# Fitting a nanobody to PduH from Streptococcus

A tyrosine on one strand of the Streptococcus protein PduH marks the site this nanobody addresses. Around it lie leucines and valines, a charged loop, and the end of a helix with exposed backbone groups.

The target sequence is: MTIQLSNKPKIIFYIPKDSETTVFDQVGFGIEEEGIPFEYIQAESVEDVVLTAHRASHESSLLVGIAANKHDIVLHYRNLPKEKYVYRIKQYDGVGNRELRLLGTNAARLVKGVPFNTSSIFDVTF

The starting nanobody is: QVQLQESGGGLVQAGGSLRLSCAASGSISSFDTVGWYRQAPGKQREFVAISRGAIPFYAGSVKGRFTISRDNAKNTVYLQMNSLEPEDTAVYYCNVENRYDSYWGQGTQVTVSA

Structure prediction before any mutation:
Amino acid sequence: MTIQLSNKPKIIFYIPKDSETTVFDQVGFGIEEEGIPFEYIQAESVEDVVLTAHRASHESSLLVGIAANKHDIVLHYRNLPKEKYVYRIKQYDGVGNRELRLLGTNAARLVKGVPFNTSSIFDVTF
Amino acid sequence: QVQLQESGGGLVQAGGSLRLSCAASGSISSFDTVGWYRQAPGKQREFVAISRGAIPFYAGSVKGRFTISRDNAKNTVYLQMNSLEPEDTAVYYCNVENRYDSYWGQGTQVTVSA
Repeated sequence: MTIQLSNKPKIIFYIPKDSETTVFDQVGFGIEEEGIPFEYIQAESVEDVVLTAHRASHESSLLVGIAANKHDIVLHYRNLPKEKYVYRIKQYDGVGNRELRLLGTNAARLVKGVPFNTSSIFDVTF
Repeated sequence: QVQLQESGGGLVQAGGSLRLSCAASGSISSFDTVGWYRQAPGKQREFVAISRGAIPFYAGSVKGRFTISRDNAKNTVYLQMNSLEPEDTAVYYCNVENRYDSYWGQGTQVTVSA
């Protein structure tokens, strides 16, 4: 895993190396529409998607991390315990564009500290 | 530099309530995250409650019983603790932080007797 040593504030979004970033376009659109920058990092594997999202949140100067494996996307926040993710979408290839976009919106809202837009598709631990 | 001073701890019987206060020596309006953590003897410090701006997060063991809040005009962070249990016995620490800075209080003892 390559750690980016940048002072620019960005959400960090880990994806599998063999994934096309366009799979995650709607998540990215949700983040950017809220005015928050993000960066994809391609990793050789994302087997523990929750741990990877938590690691991303620690690497992000905005304290928010996202990770996807082949099936799930996880939104995490640095100050939570590693197992206490904010939101998880299970089996995201079966989820509509609106819900994927909303996950990105909520990642940016977490950065801003403003209330989330909730959805029943999100799995939660908090 | 901001200094934090907790108060409101003490001895209370199970089922009782306490309100912890964390007074800051200066403005806390620039800190987008405030929190309370606790450490019981022989254990690691653990998350209790965090407020990221308007978004609260609670440890499962305290959800529904504890409430975090802040008053920027008084430069104070609060933890309302209701329905206290012996397992809540710990030193409680407040924290404020933003992207650049993180400040901790010295802690206040909370002891809950059966």

All structures and effects here are computed by a prediction model rather than measured, and real binding may differ. Residues are numbered sequentially along each chain, without an antibody scheme. Each mutant is compared with the parent sequence, meaning the best design up to that point.

## The surface around the target's Tyr77

The first mutant combines T33I/P56L/F57W. In the starting binder, Thr33 of CDR1 hydrogen-bonds to the target's Tyr77. In CDR2, Pro56 makes no lasting contact, while Phe57 rests against the target's Tyr77, Leu80, Val86, Leu110 and Phe126. Here's what the combination does to this binder: it raises predicted affinity, so this mutant becomes the parent sequence.

Ile33 only grazes the target's Leu63, Tyr77 and Asn79, Leu56 stays out of contact, and Trp57 keeps the old contacts except Val86. The binder's Phe47 leaves the target's Leu80, and its Arg52 trades hydrogen bonds to the backbone of Leu110 and Val111 for one to that of Leu62. A broader ring may suit this hydrophobic patch, but no single swap can take the credit.

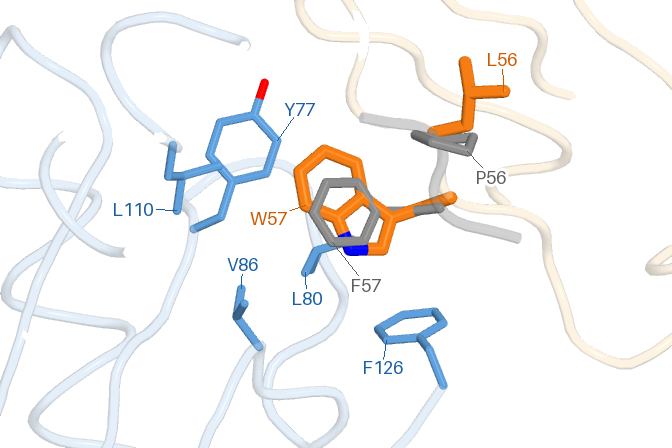
F57W and P56L near the target's Tyr77, Leu80, Val86, Leu110 and Phe126, with old side chains gray, new ones orange and target residues blue. Dashes in these pictures mark polar contacts in a single prediction; a bond that most other predictions lack is treated as absent in the text.

## CDR2 and the end of the helix

R52T shortens the binder's Arg52, which lies against the target's Tyr77 and Val111 while bonding to the Leu62 backbone. It would seem that this swap leaves predicted affinity far lower, and the parent sequence stands. The model finds no convincing placement for the mutant. Arginine offers a long stalk for packing and a tip rich in hydrogen-bond donors, and threonine probably lacks the reach for either job.

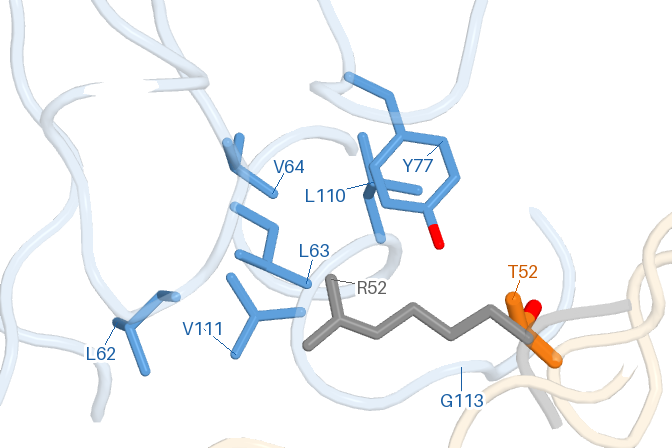
R52T laid onto the parent's pose, near the target's Leu62, Tyr77 and Val111.

G53P/I55L/R99K alters the binder's Gly53, which brushes the target's Gly113; Ile55, which nestles against Leu110, Gly113, Val114 and Phe116; and Arg99 of CDR3, which leans on Pro9. If the binder takes on these swaps, its engagement with the target will likely be severely impaired, so none is kept. No reliable complex emerges. Proline could restrict a backbone shape that glycine permits, but the effects of the swaps cannot be separated.

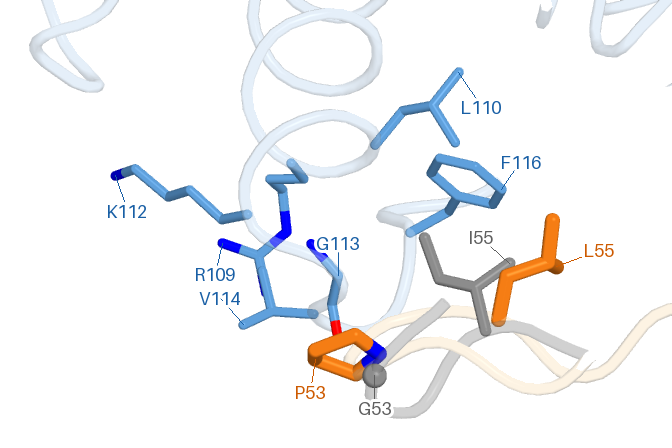
I55L and G53P laid onto the parent's pose, beside the target's Leu110, Gly113, Val114 and Phe116.

## CDR1 and CDR2 on either side of Tyr77

I33V removes one carbon from the binder's Ile33, which lightly touches the target's Leu63, Tyr77 and Asn79. The swap leaves the binder's predicted hold looser than that of the parent sequence, and Ile33 stays. Val33 still grazes Tyr77 and Asn79 but no longer Leu63, while the binder's Arg52 regains its bonds to the Leu110 and Val111 backbone. Even a light contact may matter, and added hydrogen bonds do not guarantee a better design.

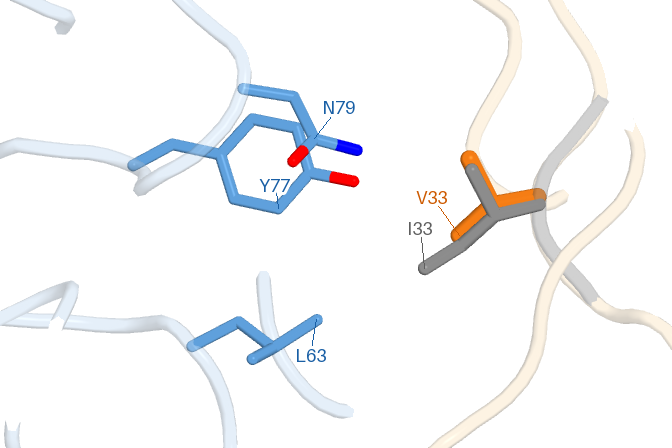
I33V beside the target's Leu63, Tyr77 and Asn79.

Consider R52Y, which puts a ring where the binder's arginine spans the target's Leu62, Tyr77 and Val111. It is predicted to worsen binding greatly and is set aside. The mutant has no dependable pose. Tyrosine is large and can donate a hydrogen bond, but its rigid, neutral ring probably cannot follow arginine's path.

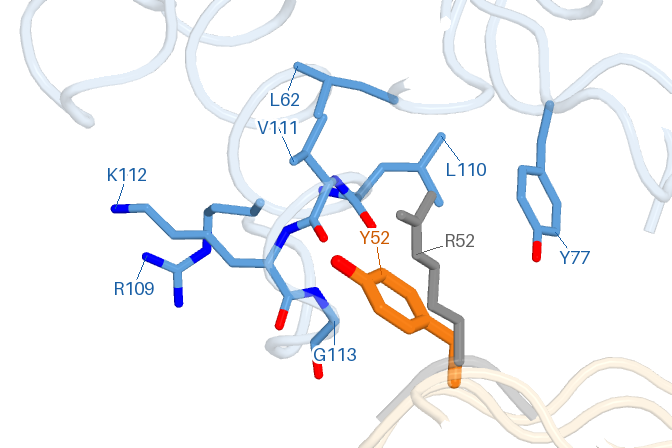
R52Y laid onto the parent's pose, among the target's Leu62, Tyr77, Leu110 and Val111.

R52S replaces the same arginine, and its link to the target's Leu62 backbone, with a small polar residue. Here's what that does in the model: it lowers affinity sharply, so Arg52 remains. Again the binder cannot be placed with confidence. Serine is unlikely to clash, which suggests that the trouble lies in what has been removed.

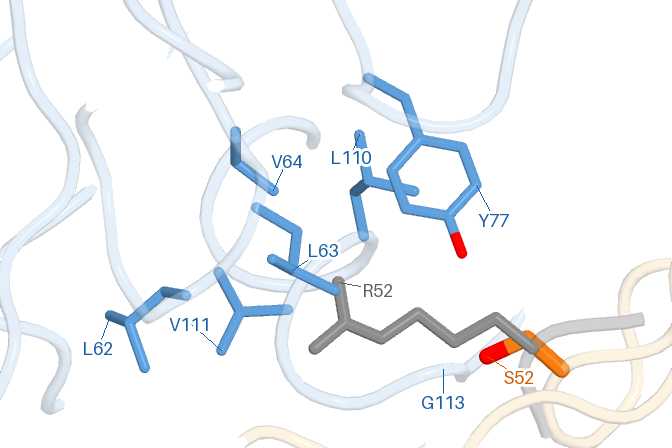
R52S laid onto the parent's pose, near the target's Leu62, Tyr77 and Val111.

R52I offers pure hydrocarbon where the binder's arginine lies along the target's Tyr77 and Val111. It would seem that this leaves computed affinity much lower, and the parent sequence is unchanged. No trustworthy pose results. Isoleucine is shorter and has no side-chain donor for the target's backbone oxygens, so hydrophobicity alone appears insufficient.

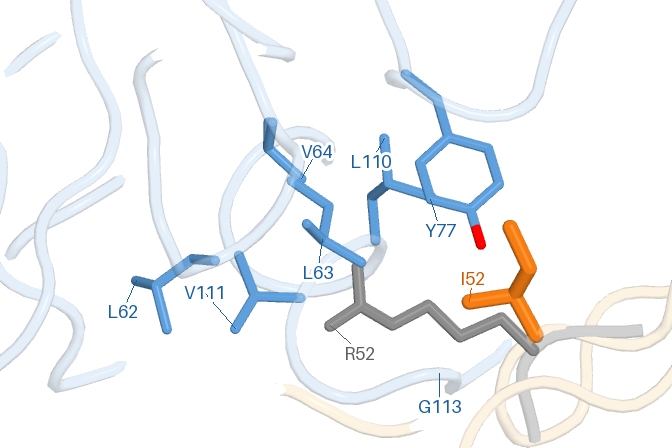
R52I laid onto the parent's pose, facing the target's Leu62, Tyr77 and Val111.

## Around the target's Leu62 and Leu63

R99Y changes the CDR3 arginine that rests on the target's Pro9. If the binder takes on this swap, its engagement will likely be about the same, and the parent sequence keeps Arg99. Tyr99 settles against the target's Ser61 and Leu62 instead. One contact seems to be traded for another of similar worth, with no clear need for positive charge.

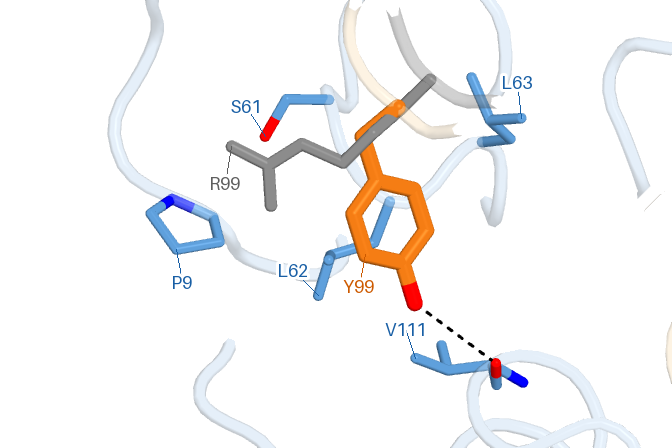
R99Y with the target's Pro9, Ser61 and Leu62.

I33M puts an unbranched, flexible chain where the binder's isoleucine skims the target's Leu63, Tyr77 and Asn79. It leaves the modelled hold far looser than the parent's and is dropped. Met33 grazes only Tyr77 and Asn79. The binder's Arg52 shifts its hydrogen bonding from the Leu62 backbone to Leu110 and Val111, and its Arg99 picks up Ser61. Position 33 may help seat Arg52, though these contacts do not fully explain so large a loss.

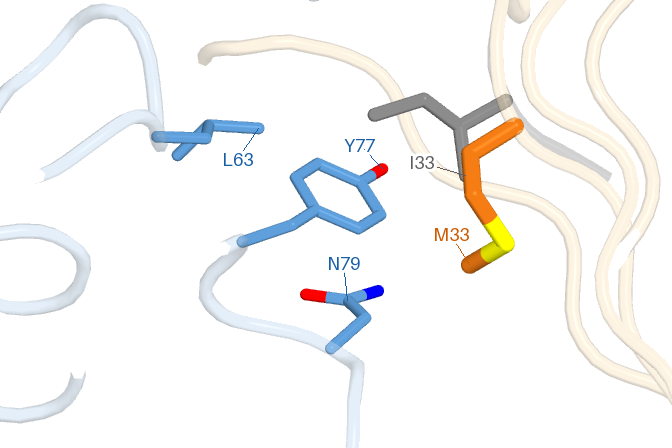
I33M beside the target's Leu63, Tyr77 and Asn79.

Consider I33W, which brings the largest side chain to that same light contact with the target's Leu63, Tyr77 and Asn79. It is expected to worsen binding severely, so isoleucine is retained. The model cannot settle on a pose, plausibly because the ring system needs too much room. With valine and methionine also faring poorly, shape seems to matter more than added bulk.

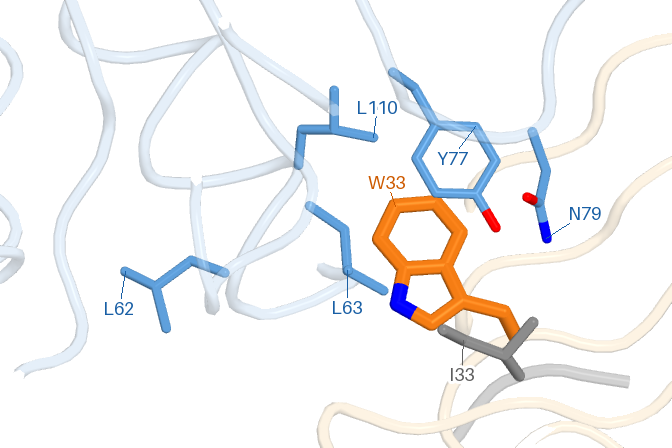
I33W near the target's Leu62, Leu63, Tyr77, Asn79 and Leu110.

## The loop at the target's Gly113

A54T adds a hydroxyl and a methyl group to the binder's Ala54, which pairs backbone to backbone with the target's Gly113 and touches Pro115. Here's what the swap does: it raises predicted affinity, and Thr54 joins the parent sequence. The Pro115 contact goes, but the pairing survives and Thr54 adds a hydrogen bond to the Gly113 backbone. The binder's Arg52 also bonds to the Val111 backbone again. A short hydroxyl-bearing side chain seems well placed to reinforce the existing pairing.

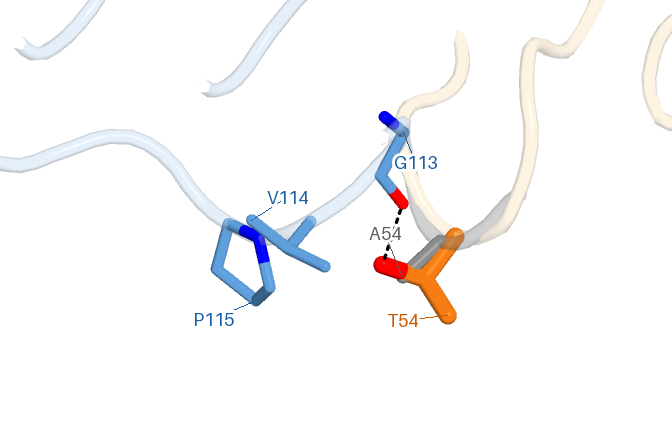
A54T alongside the target's Gly113, Val114 and Pro115.

G53Y adds a ring to the neighboring binder glycine, which just meets the target's Gly113. It would seem that this leaves predicted affinity far lower, and Gly53 stays. Tyr53 presses on Gly113 and the whole binder shifts. Its Trp57 gains the target's Val86, but Phe47 loses Phe126, and Arg52 loses both its packing and its bond to Val111. The ring probably finds room only by displacing useful contacts.

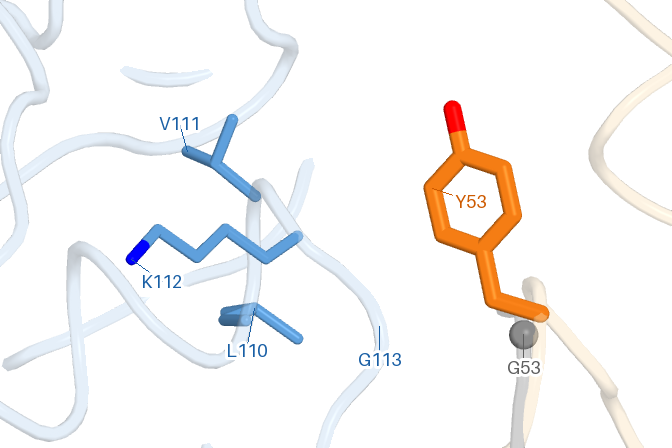
G53Y near the target's Leu110, Val111, Lys112 and Gly113.

T54Y replaces the binder threonine that bonds to the target's Gly113 through both backbone and side chain. If the binder takes on this swap, its engagement will likely be impaired, so Thr54 is kept. Tyr54 preserves the backbone pairing and lies against Pro115, but the side-chain bond disappears. Like alanine, it suggests that touching Pro115 is worth less than a hydroxyl held close to the backbone.

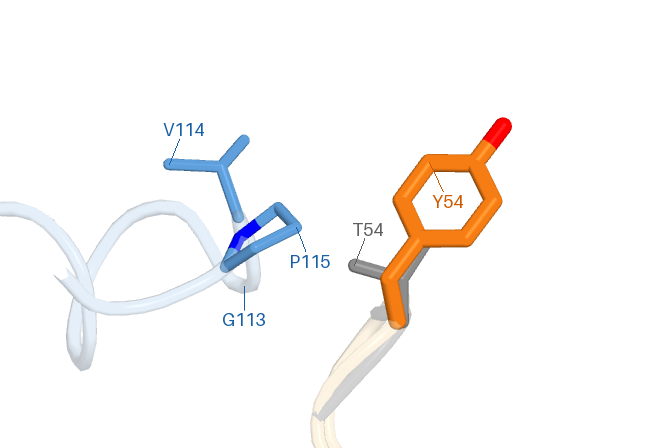
T54Y alongside the target's Gly113, Val114 and Pro115.

## Around the target's Val111

D32E/R52N/Y58R changes the binder's Asp32, which grazes the target's Val111, and Tyr58, which grazes Phe126. It also replaces Arg52, now bonded to the backbone of Leu62 and Val111 and lying against Tyr77 and Val111. Together the swaps leave the predicted hold far looser than the parent's, and all are discarded. No credible pose is found. Losing Arg52 is a natural suspect given the earlier mutants, although the other swaps may contribute.

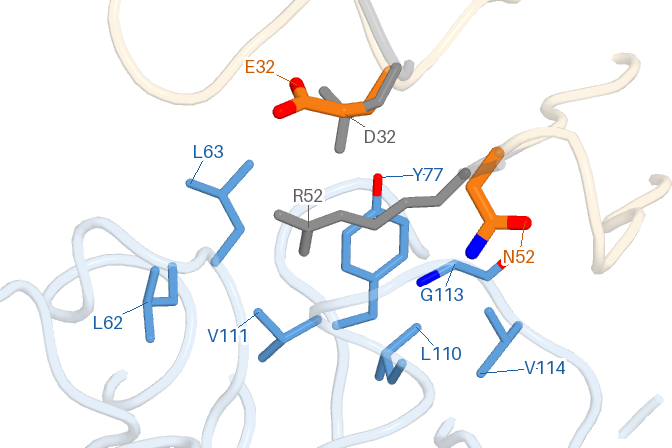
R52N and D32E laid onto the parent's pose, near the target's Leu62, Tyr77 and Val111.

Consider R52K, which keeps a long, positive side chain where the binder's arginine bridges the target's Leu62 and Val111. It tends to worsen binding in the model, though less than the other replacements here, and arginine stays. Lys52 rests on Tyr77, Leu110 and Val111 and bonds to the Val111 backbone, but not to Leu62. Length and charge seem to preserve the pose, while the bridge may require arginine's forked tip.

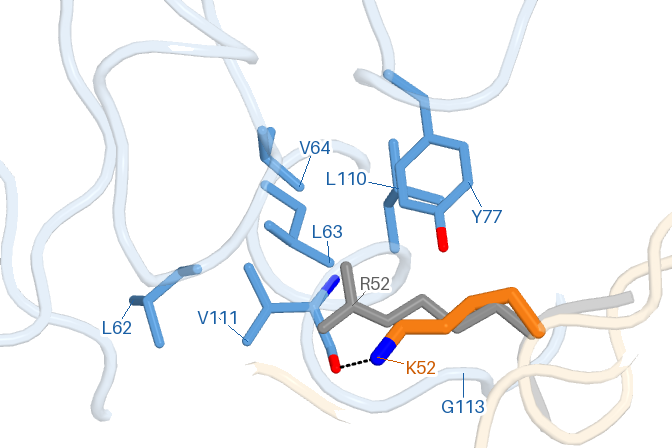
R52K among the target's Leu62, Tyr77, Leu110 and Val111.

## CDR3 and the target's Leu62

R99I puts a branched hydrocarbon in place of the binder arginine that leans on the target's Pro9. Here's what it does to this binder: it raises computed affinity, and Ile99 enters the parent sequence. The new side chain sits against the target's Leu62. Tyrosine also reached Leu62 without a gain, in an earlier parent, so the benefit may come from isoleucine's compact, nonpolar fit.

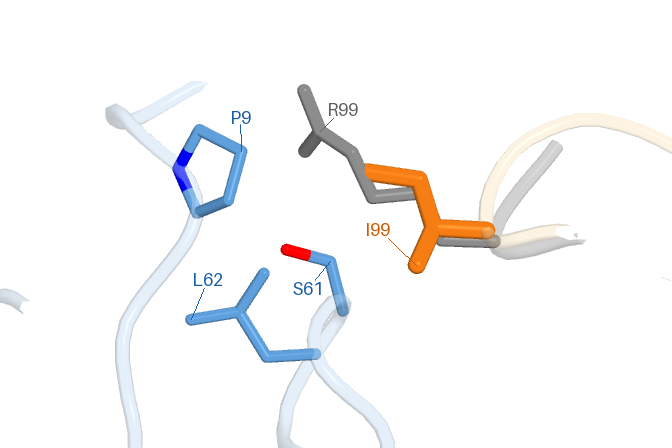
R99I with the target's Pro9, Ser61 and Leu62.

I99G strips away the binder side chain that lies against the target's Leu62. It would seem that this leaves predicted affinity lower, so Ile99 remains. Gly99 loses Leu62 and merely brushes Leu63. The missing hydrophobic contact is a likely cause, and glycine may also make CDR3 more flexible.

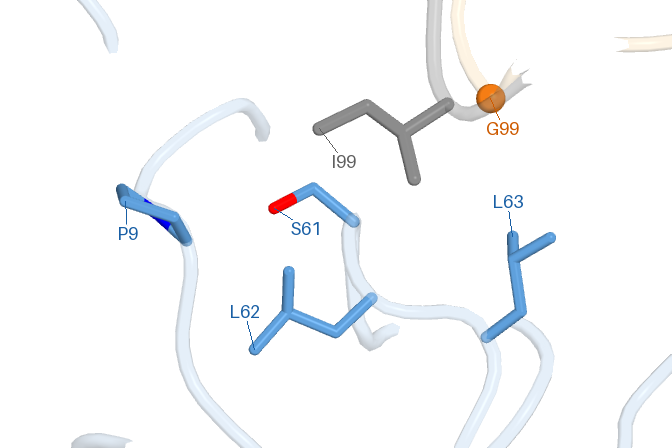
I99G with the target's Pro9, Ser61, Leu62 and Leu63.

## The whole interface

The best design carries T33I/A54T/P56L/F57W/R99I. It is predicted to bind far better than the starting nanobody, and its interface is modelled with confidence.

Its sequence is: QVQLQESGGGLVQAGGSLRLSCAASGSISSFDIVGWYRQAPGKQREFVAISRGTILWYAGSVKGRFTISRDNAKNTVYLQMNSLEPEDTAVYYCNVENIYDSYWGQGTQVTVSA

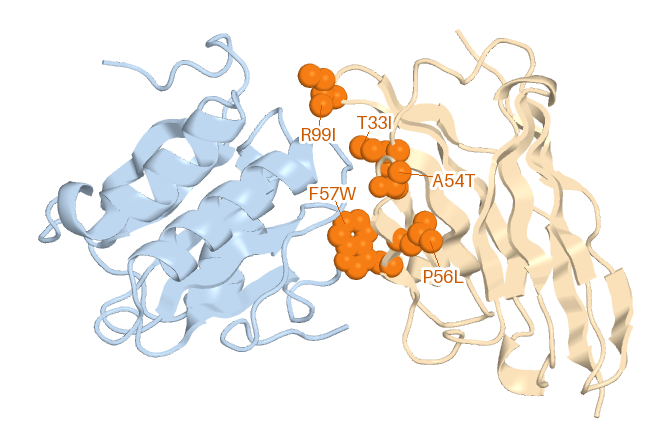
The final complex, with the target pale blue, the binder pale orange and side chains that differ from the start as orange spheres.

The predictions favor an interface carried mainly by the binder's CDR2. Position 52 calls for arginine, lying along the target's Tyr77 and bonding to the backbone of Leu62 and Val111. Position 54 does best with threonine, whose hydroxyl reaches the target's Gly113 backbone. The binder's Ile55 and Trp57 cover the hydrophobic surface around the target's Leu110, although neither is tested alone. At binder positions 33 and 99, near the target's Leu63 and Leu62, isoleucine is the best residue tried.

Other binder contacts appear at both start and finish but are never varied: Phe47 on the target's Pro81, Ile50 on Asn79, and Glu97, which forms a salt bridge with Arg78 and a hydrogen bond with Asn79.

In the binder, the predictions argue against replacing Arg52, crowding Gly53, putting tyrosine at position 54, shrinking or enlarging Ile33, and removing the side chain at position 99. They favor snug hydrophobic side chains, with hydrogen-bond donors of the right length to meet the target's exposed backbone.